# Mutating a helical minibinder against a Streptomyces DUF4288 protein

The starting design is a 63-residue minibinder that lays two helices against a DUF4288 domain-containing protein from Streptomyces. Every structure and binding effect described here is computed, not measured.

Target sequence: MSEIRRDEWVGMTKSARRYEPFWESVRVAEAQGRPVMHVVKVGKFIMQASTDIELAKLFAEHQIFDQDEVGEFDWVPDEFEVLHLRFKNTRTGEWESTIQSISTVPALPDVPK

Starting design: SPVEEIKALMRILAKQFKRNGKAKMDEDIRRIESQIIENYPEKQERLLSIFNQLLEALEEELQ

Predicted starting complex, target first:
Amino acid sequence: MSEIRRDEWVGMTKSARRYEPFWESVRVAEAQGRPVMHVVKVGKFIMQASTDIELAKLFAEHQIFDQDEVGEFDWVPDEFEVLHLRFKNTRTGEWESTIQSISTVPALPDVPK
Amino acid sequence: SPVEEIKALMRILAKQFKRNGKAKMDEDIRRIESQIIENYPEKQERLLSIFNQLLEALEEELQ
């Protein structure tokens, strides 16, 4: 079981502050049993976060339609595993992109000694 | 575009106001203002002006 070096810890904290995906850091956190946070964004703006990916998705989807409406949604990962929200336009039957996304960021580790 | 982000945020605020009332909307407004300053410091005066104009229009619509 390897400990995280201080320079690695600093790199992880910079990535986590921007809520940018850092796929290696996420895999390390999961291997260490640390939780991950799913951050809902509108462009660069952070709107909500959850440890439950399905709650994060639900929050974002409810912004497209009113609470009592049923919509069709698709979450498409990019090359950094950021999930991008699309919805199906009920008038045209076509999928439309939004600027909403979910970035997964790990909880910070303890500071290395 | 930052203006497109602000317009999308306005739609979200309108929905949150209908669901959660003015007090929760005010909290969200402060968080967005802080993020405008953090994400677009060089444009903050213009973007905050746009944001406030849209908020005034939204509040009038919700009366």

On the binder's first helix, Glu5 rests against target Gly43 and Phe45 and hydrogen-bonds to the backbone of target Lys44, while Leu9 covers target Val42, Phe45 and Met47. Further along, Ile12 and Lys15 meet target Gln63, and Lys15 forms a salt bridge with target Asp66.

From the second helix, Ile32, Gln35 and Ile36 gather around target Phe45, with Gln35 also hydrogen-bonding to the backbone of target Ile46. Binder Asn39 and the loop residue Tyr40 lie against target Lys44.

Each variant is made from the parent, the best design so far. Residues belong to the binder unless marked as the target's.

## 1. p.Leu9Ala + p.Arg31Ser + p.Asn39Leu

Leu9 covers three hydrophobic target residues, Arg31 grazes target Met47, and Asn39 touches target Lys44. As a result of these mutations, predicted affinity is neither appreciably gained nor lost, and the parent stays.

Ala9 reaches only target Met47, whereas Leu39 meets both target Lys44 and Phe45. Ile6, Ile12 and Gln16 pick up target Phe45, Val42 and Phe59, respectively, and Tyr40 leaves target Lys44. The added packing may offset what the short alanine gives up.

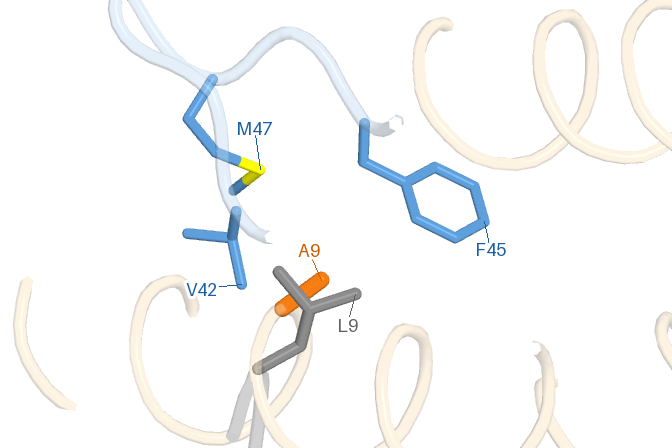
The p.Leu9Ala site, with the old side chain gray, the new one orange, and target Val42, Phe45 and Met47 blue. Only one of the repeated predictions is pictured each time, with dashes for its possible hydrogen bonds; some don't hold up in repeat predictions, and the text doesn't count them.

## 2. p.Glu5Asn + p.Arg31Asn

Glu5 bonds to the backbone of target Lys44, while Arg31, on the second helix, only brushes target Met47. Introducing both asparagines sharply lowers predicted affinity, and neither is kept.

The variant cannot be placed reliably on the target. Asparagine is shorter than glutamate and uncharged, so it may miss the backbone hydrogen bond, although the two mutations are not separated.

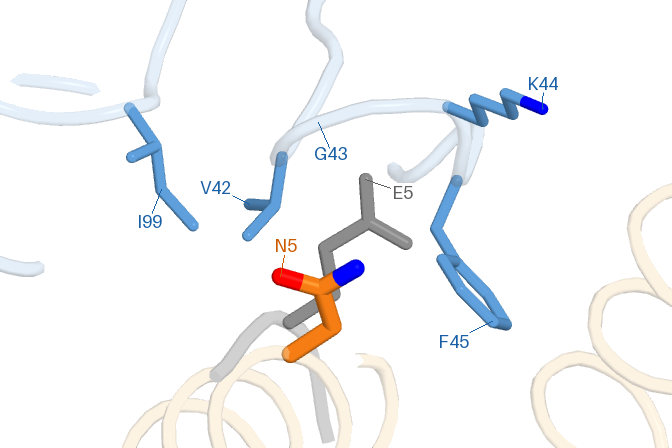
The p.Glu5Asn mutation overlaid on the parent's pose, beside target Gly43, Lys44 and Phe45.

## 3. p.Ile12Val + p.Asn39Gly

Ile12 leans on target Gln63, and Asn39 meets target Lys44 at the end of the second helix. Following these mutations, the target is expected to be bound worse than by the parent, which is retained.

The binding geometry is now uncertain. Both replacements remove atoms from the interface, and the flexible glycine may also fray the helix end.

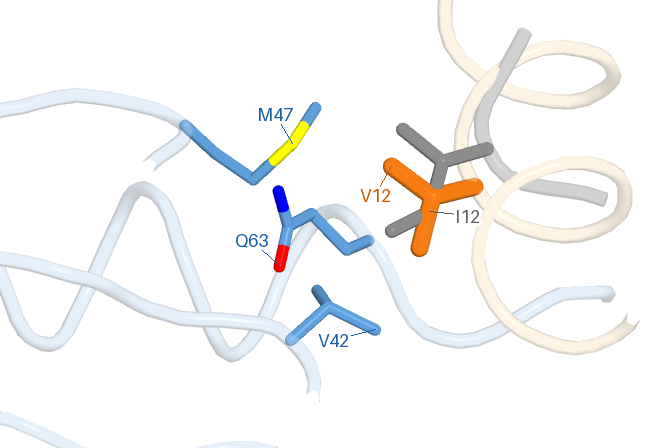
The p.Ile12Val site with target Val42, Met47 and Gln63.

## 4. p.Glu4Val + p.Asn39Ile

Glu4, early in the first helix, just reaches target Ile99, and Asn39 contacts target Lys44. As a result of this pair, predicted affinity is gained, and the variant becomes the parent.

Val4 still only skims target Ile99. Ile39 contacts both target Lys44 and Phe45, while Tyr40 lets go of that lysine. A hydrophobic side chain plausibly suits the aromatic ring and the lysine's aliphatic stem. Leu39 makes the same contacts without a net gain in variant 1, perhaps because Leu9 is shortened there, but Val4 may also contribute here.

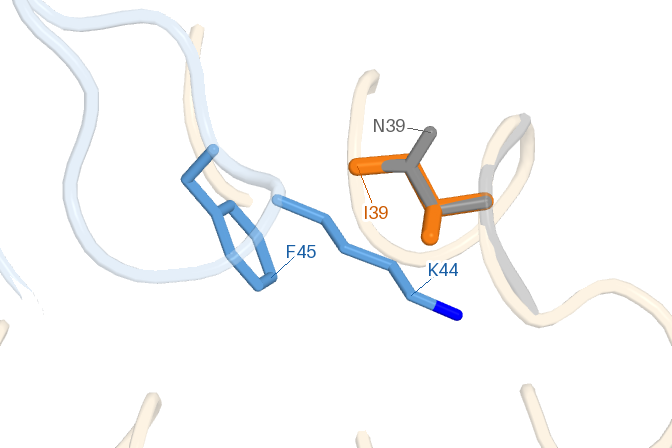
The p.Asn39Ile site with target Lys44 and Phe45.

## 5. p.Glu5Ile + p.Arg11Ser

Glu5 sits against target Gly43 and Phe45, whereas Arg11, on the same helix, has no lasting target contact. Introducing these mutations greatly lowers computed affinity, so the parent stands.

No dependable model of the complex emerges. Isoleucine's side chain cannot hydrogen-bond to the backbone of target Lys44, which makes position 5 the likelier cause.

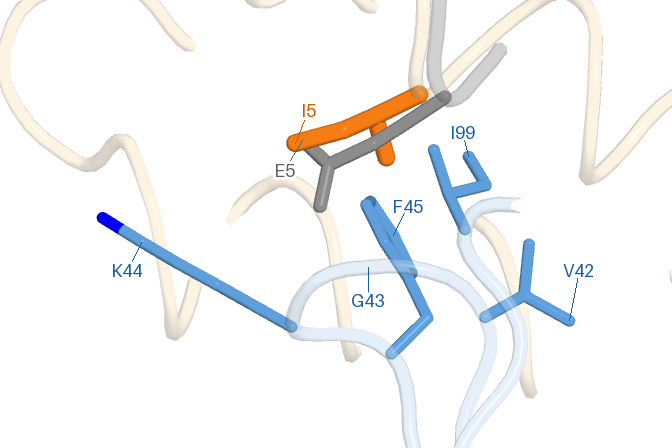
The p.Glu5Ile mutation overlaid on the parent's pose, near target Gly43, Lys44 and Phe45.

## 6. p.Ile12Val + p.Ala14Gly + p.Arg19Glu

Along the first helix, Ile12 touches target Gln63, Ala14 has no regular partner, and Arg19 bonds to the backbone of target His62. Following these mutations, the target is predicted to be bound better than by the parent, and all three are carried forward.

Val12 keeps target Gln63, Gly14 remains out of contact, and Glu19 both rests on target His62 and hydrogen-bonds to it. Elsewhere, Arg11 reaches target Gln67, Ile32 meets target Met47, and Arg31 bonds to that methionine's backbone. A carboxylate may suit the histidine, but no mutation is isolated. Val12 also appears in variant 3, suggesting that Gly39 is the liability there.

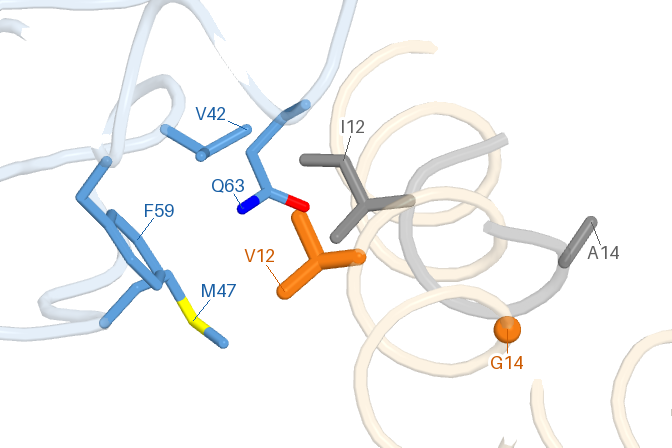
The p.Ile12Val + p.Ala14Gly sites with target Val42, Met47, Phe59 and Gln63.

## 7. p.Asp28Met + p.Ile37Val

Neither Asp28 nor Ile37, both on the second helix, consistently touches the target. As a result of replacing them, modelled affinity is gained, giving a new parent.

Met28 makes glancing contact with target Met47, and Val37 stays off the interface. Methionine is probably a better neighbor for that nonpolar side chain than aspartate, but so light a contact hardly explains the gain.

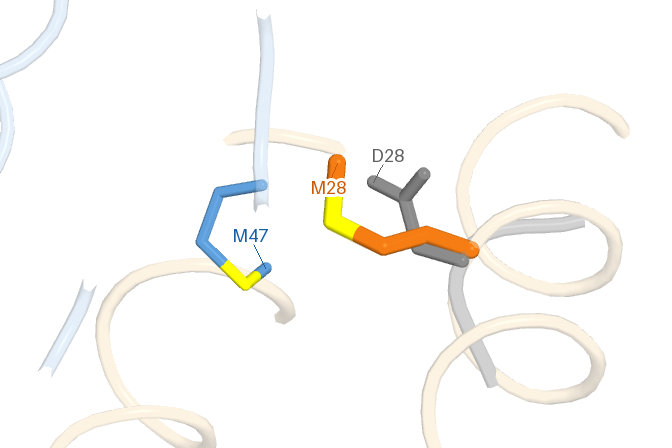
The p.Asp28Met site with target Met47.

## 8. p.Glu5Gln + p.Arg11Leu

Glu5 holds the backbone of target Lys44, and Arg11 now lies against target Gln67. Introducing this pair lowers predicted affinity steeply, and the variant is set aside.

Its position on the target is unresolved. Glutamine nearly matches glutamate in shape, so the negative charge may matter, though losing Arg11 could also contribute.

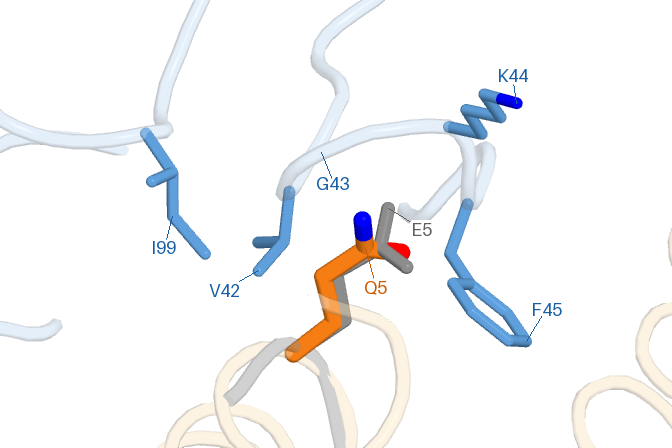
The p.Glu5Gln mutation superimposed on the parent's pose, with target Gly43, Lys44 and Phe45.

## 9. p.Glu5Gly + p.Leu9Pro + p.Tyr40Phe

Glu5, Leu9 and Tyr40 all touch target Phe45, and Leu9 also covers target Val42 and Met47. Following these mutations, the target is expected to be bound far worse, so the parent is unchanged.

No trustworthy contacts can be read. Glycine removes the side chain at position 5, and proline interrupts helical hydrogen bonding, so the first helix probably suffers. The effect of the milder change at position 40 cannot be separated.

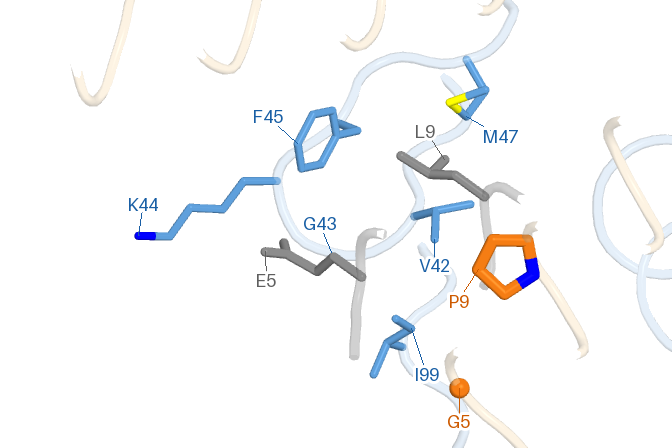
The p.Glu5Gly + p.Leu9Pro mutations overlaid on the parent's pose, with target Val42, Lys44, Phe45 and Met47.

## 10. p.Glu5Arg + p.Arg11Glu + p.Glu19Ala + p.Met28Gly

Glu5 bonds to target Lys44, Arg11 meets target Gln67, Glu19 engages target His62, and Met28 grazes target Met47. As a result of the four mutations, much predicted affinity is lost, and none is kept.

The model offers no reliable arrangement. Two charge reversals, the removal of a hydrogen-bonding group and a glycine within a helix could each do harm.

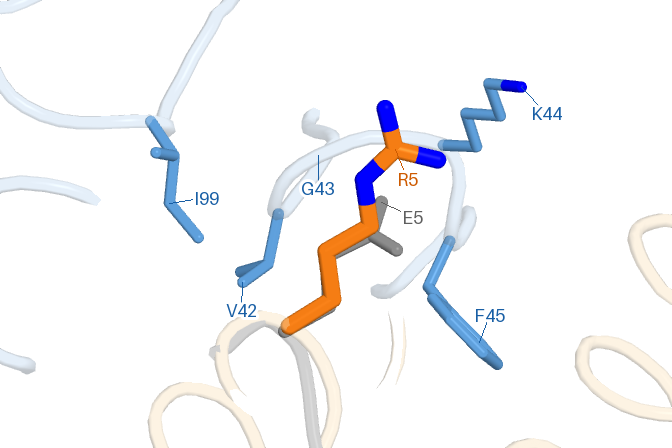
The p.Glu5Arg mutation laid onto the parent's pose, beside target Gly43, Lys44 and Phe45.

## 11. p.Val12Pro + p.Ile39Leu + p.Tyr40Gln

Val12 contacts target Gln63, Ile39 spans target Lys44 and Phe45, and Tyr40 adjoins the same phenylalanine. Introducing these mutations severely lowers computed affinity, and the parent remains.

How this variant would dock is unclear. Leu39 appears tolerated in variant 1, so suspicion falls on the mid-helix proline and the loss of the aromatic ring at position 40.

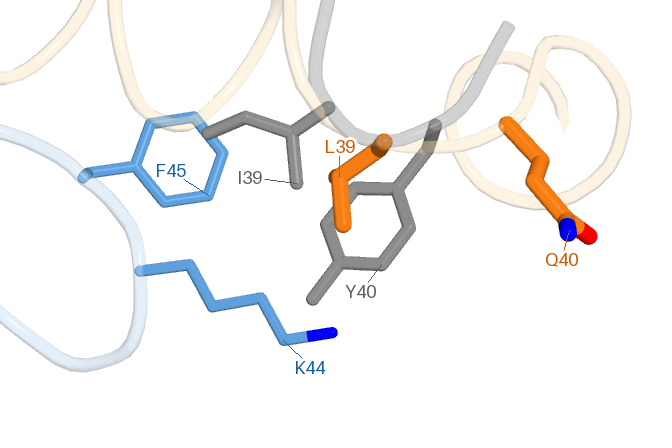
The p.Ile39Leu + p.Tyr40Gln mutations overlaid on the parent's pose, with target Lys44 and Phe45.

## 12. p.Val3Leu + p.Ile29Ala + p.Glu33Arg + p.Lys43Gln

Val3 lies on the first helix, Ile29 and Glu33 on the second, and Lys43 in the following loop, all without sustained target contact. Following their replacement, the target is predicted to be bound better, and this variant becomes the parent.

The new residues also stay off the interface, but other contacts change. Val4 and Ala8 settle against target Ile99. Arg11 leaves target Gln67 and bonds to the backbone of target Ile64, while Lys15 gives up target Gln63 and its salt bridge with target Asp66. The benefit seems indirect, perhaps arising from how the helices sit, and cannot be assigned to one mutation.

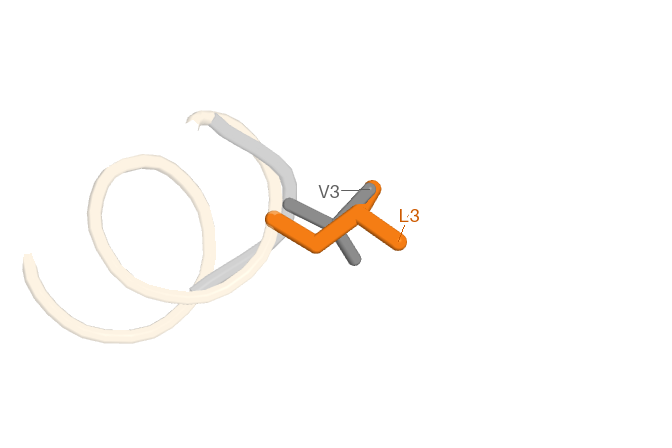
The p.Val3Leu site, with the old binder laid onto the new pose and no target residue close enough to draw.

## 13. p.Leu9Glu + p.Arg11Tyr

Leu9 covers target Val42, Phe45 and Met47, while Arg11 holds target Ile64 and forms a salt bridge with target Glu69. As a result of these mutations, a great deal of predicted affinity is lost, and both are dropped.

No convincing complex is obtained. Glutamate would put a charge against a hydrophobic patch, and tyrosine cannot form the salt bridge, so either could be responsible.

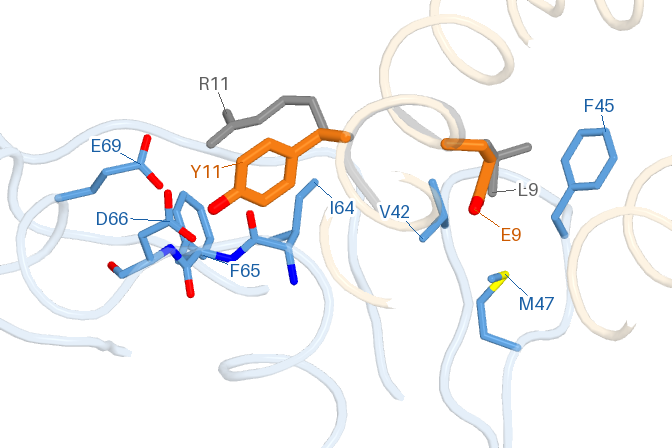
The p.Leu9Glu + p.Arg11Tyr mutations overlaid on the parent's pose, with target Val42, Phe45, Met47, Ile64 and Glu69.

## 14. p.Glu5Pro + p.Glu19Ala

Glu5 retains its bond to target Lys44, but Glu19 no longer has a stable target partner. Introducing this pair drastically lowers modelled affinity, and the parent is kept.

The binder's placement is uncertain. Position 5 is the more plausible cause, since proline cannot supply glutamate's hydrogen bond and may distort the helix.

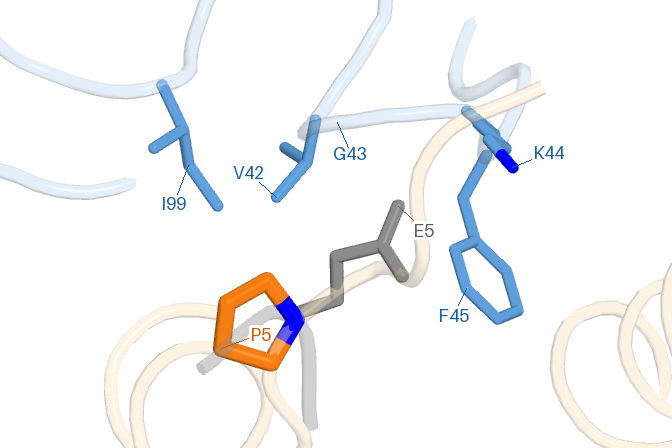
The p.Glu5Pro mutation superimposed on the parent's pose, near target Gly43, Lys44 and Phe45.

## 15. p.Lys15Leu + p.Arg31Glu + p.Ile32Glu + p.Ile36Leu

Lys15 lies against target His62, Ile64 and Phe65 and bonds to the histidine's backbone. Ile32 and Ile36 contact target Phe45, while Arg31 now has no consistent partner. Following these mutations, the target is expected to be bound far worse, and the variant is discarded.

Its contacts cannot be assigned with confidence. Leucine lacks lysine's hydrogen-bonding amino group, and Glu32 would bring a charge beside target Phe45, both plausible costs.

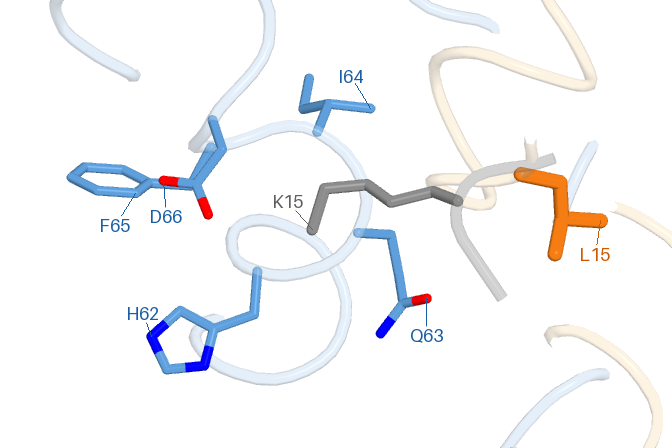
The p.Lys15Leu site with target His62, Gln63, Ile64, Phe65 and Asp66.

## 16. p.Arg11Glu + p.Val12Gly + p.Ile36Leu + p.Glu38Gln

Arg11 engages target Ile64 and Glu69, Val12 meets target Gln63 and Ile64, Ile36 touches target Phe45, and Glu38 brushes target Arg18. As a result of these mutations, predicted affinity falls heavily, and the parent stands.

The binder shifts on the target. Glu11, Gly12 and Leu36 make no lasting contact, Gln38 only grazes target Gln63, and Lys15 loses its bond to target His62 and its contact with target Ile64. Repulsion between Glu11 and target Glu69, together with lost packing at position 12, may drive the movement.

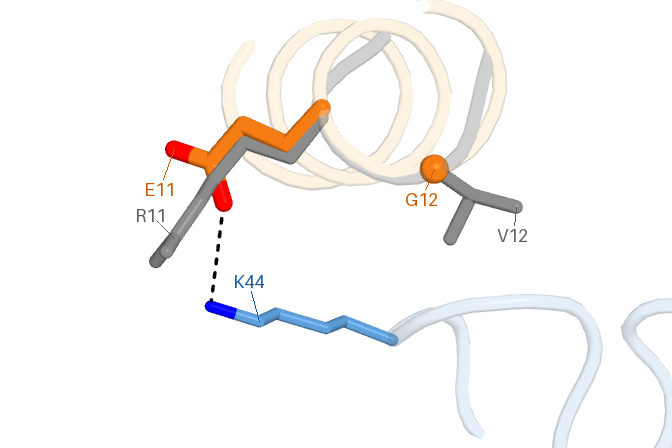
The p.Arg11Glu + p.Val12Gly sites with target Lys44, the old binder laid onto the new pose.

## The final design and what the target wants

Variant 12 is the best design, with far better predicted binding than the start. It combines the mutations of variants 4, 6, 7 and 12.

Final design: SPLVEIKALMRVLGKQFKENGKAKMDEMARRIRSQIVEIYPEQQERLLSIFNQLLEALEEELQ

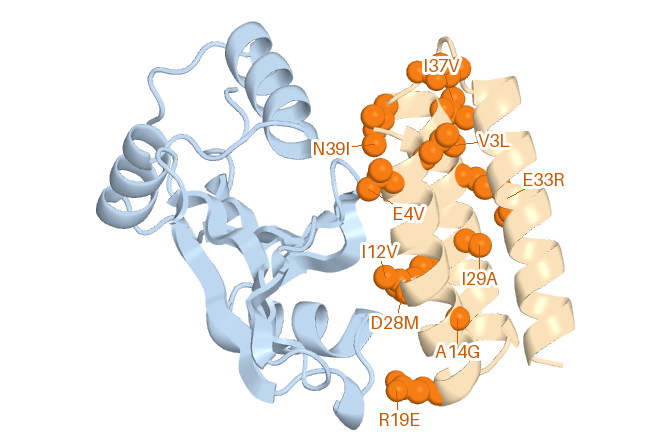
The final complex, with the target pale blue, the binder pale orange, and side chains that differ from the start as orange spheres.

The final interface is modelled with confidence. The predictions favor a largely hydrophobic surround for target Phe45 and Met47, built from Leu9, Met28, Ile32, Ile36, Ile39 and Tyr40, with the small nonpolar Val4 and Ala8 against target Ile99.

They also favor polar side chains that reach the target's backbone: Glu5 to target Lys44, Gln35 to target Ile46, Arg11 to target Ile64 and Lys15 to target His62. Long, positive side chains appear to suit positions 11 and 15, with Arg11 also pairing with target Glu69 and a compact Val12 fitting against target Gln63 and Ile64.

The predictions disfavor every variant that replaces Glu5, although each carries other mutations too. They also argue against acidic residues at positions 9, 11 and 32, and against proline or glycine at helical positions that touch the target.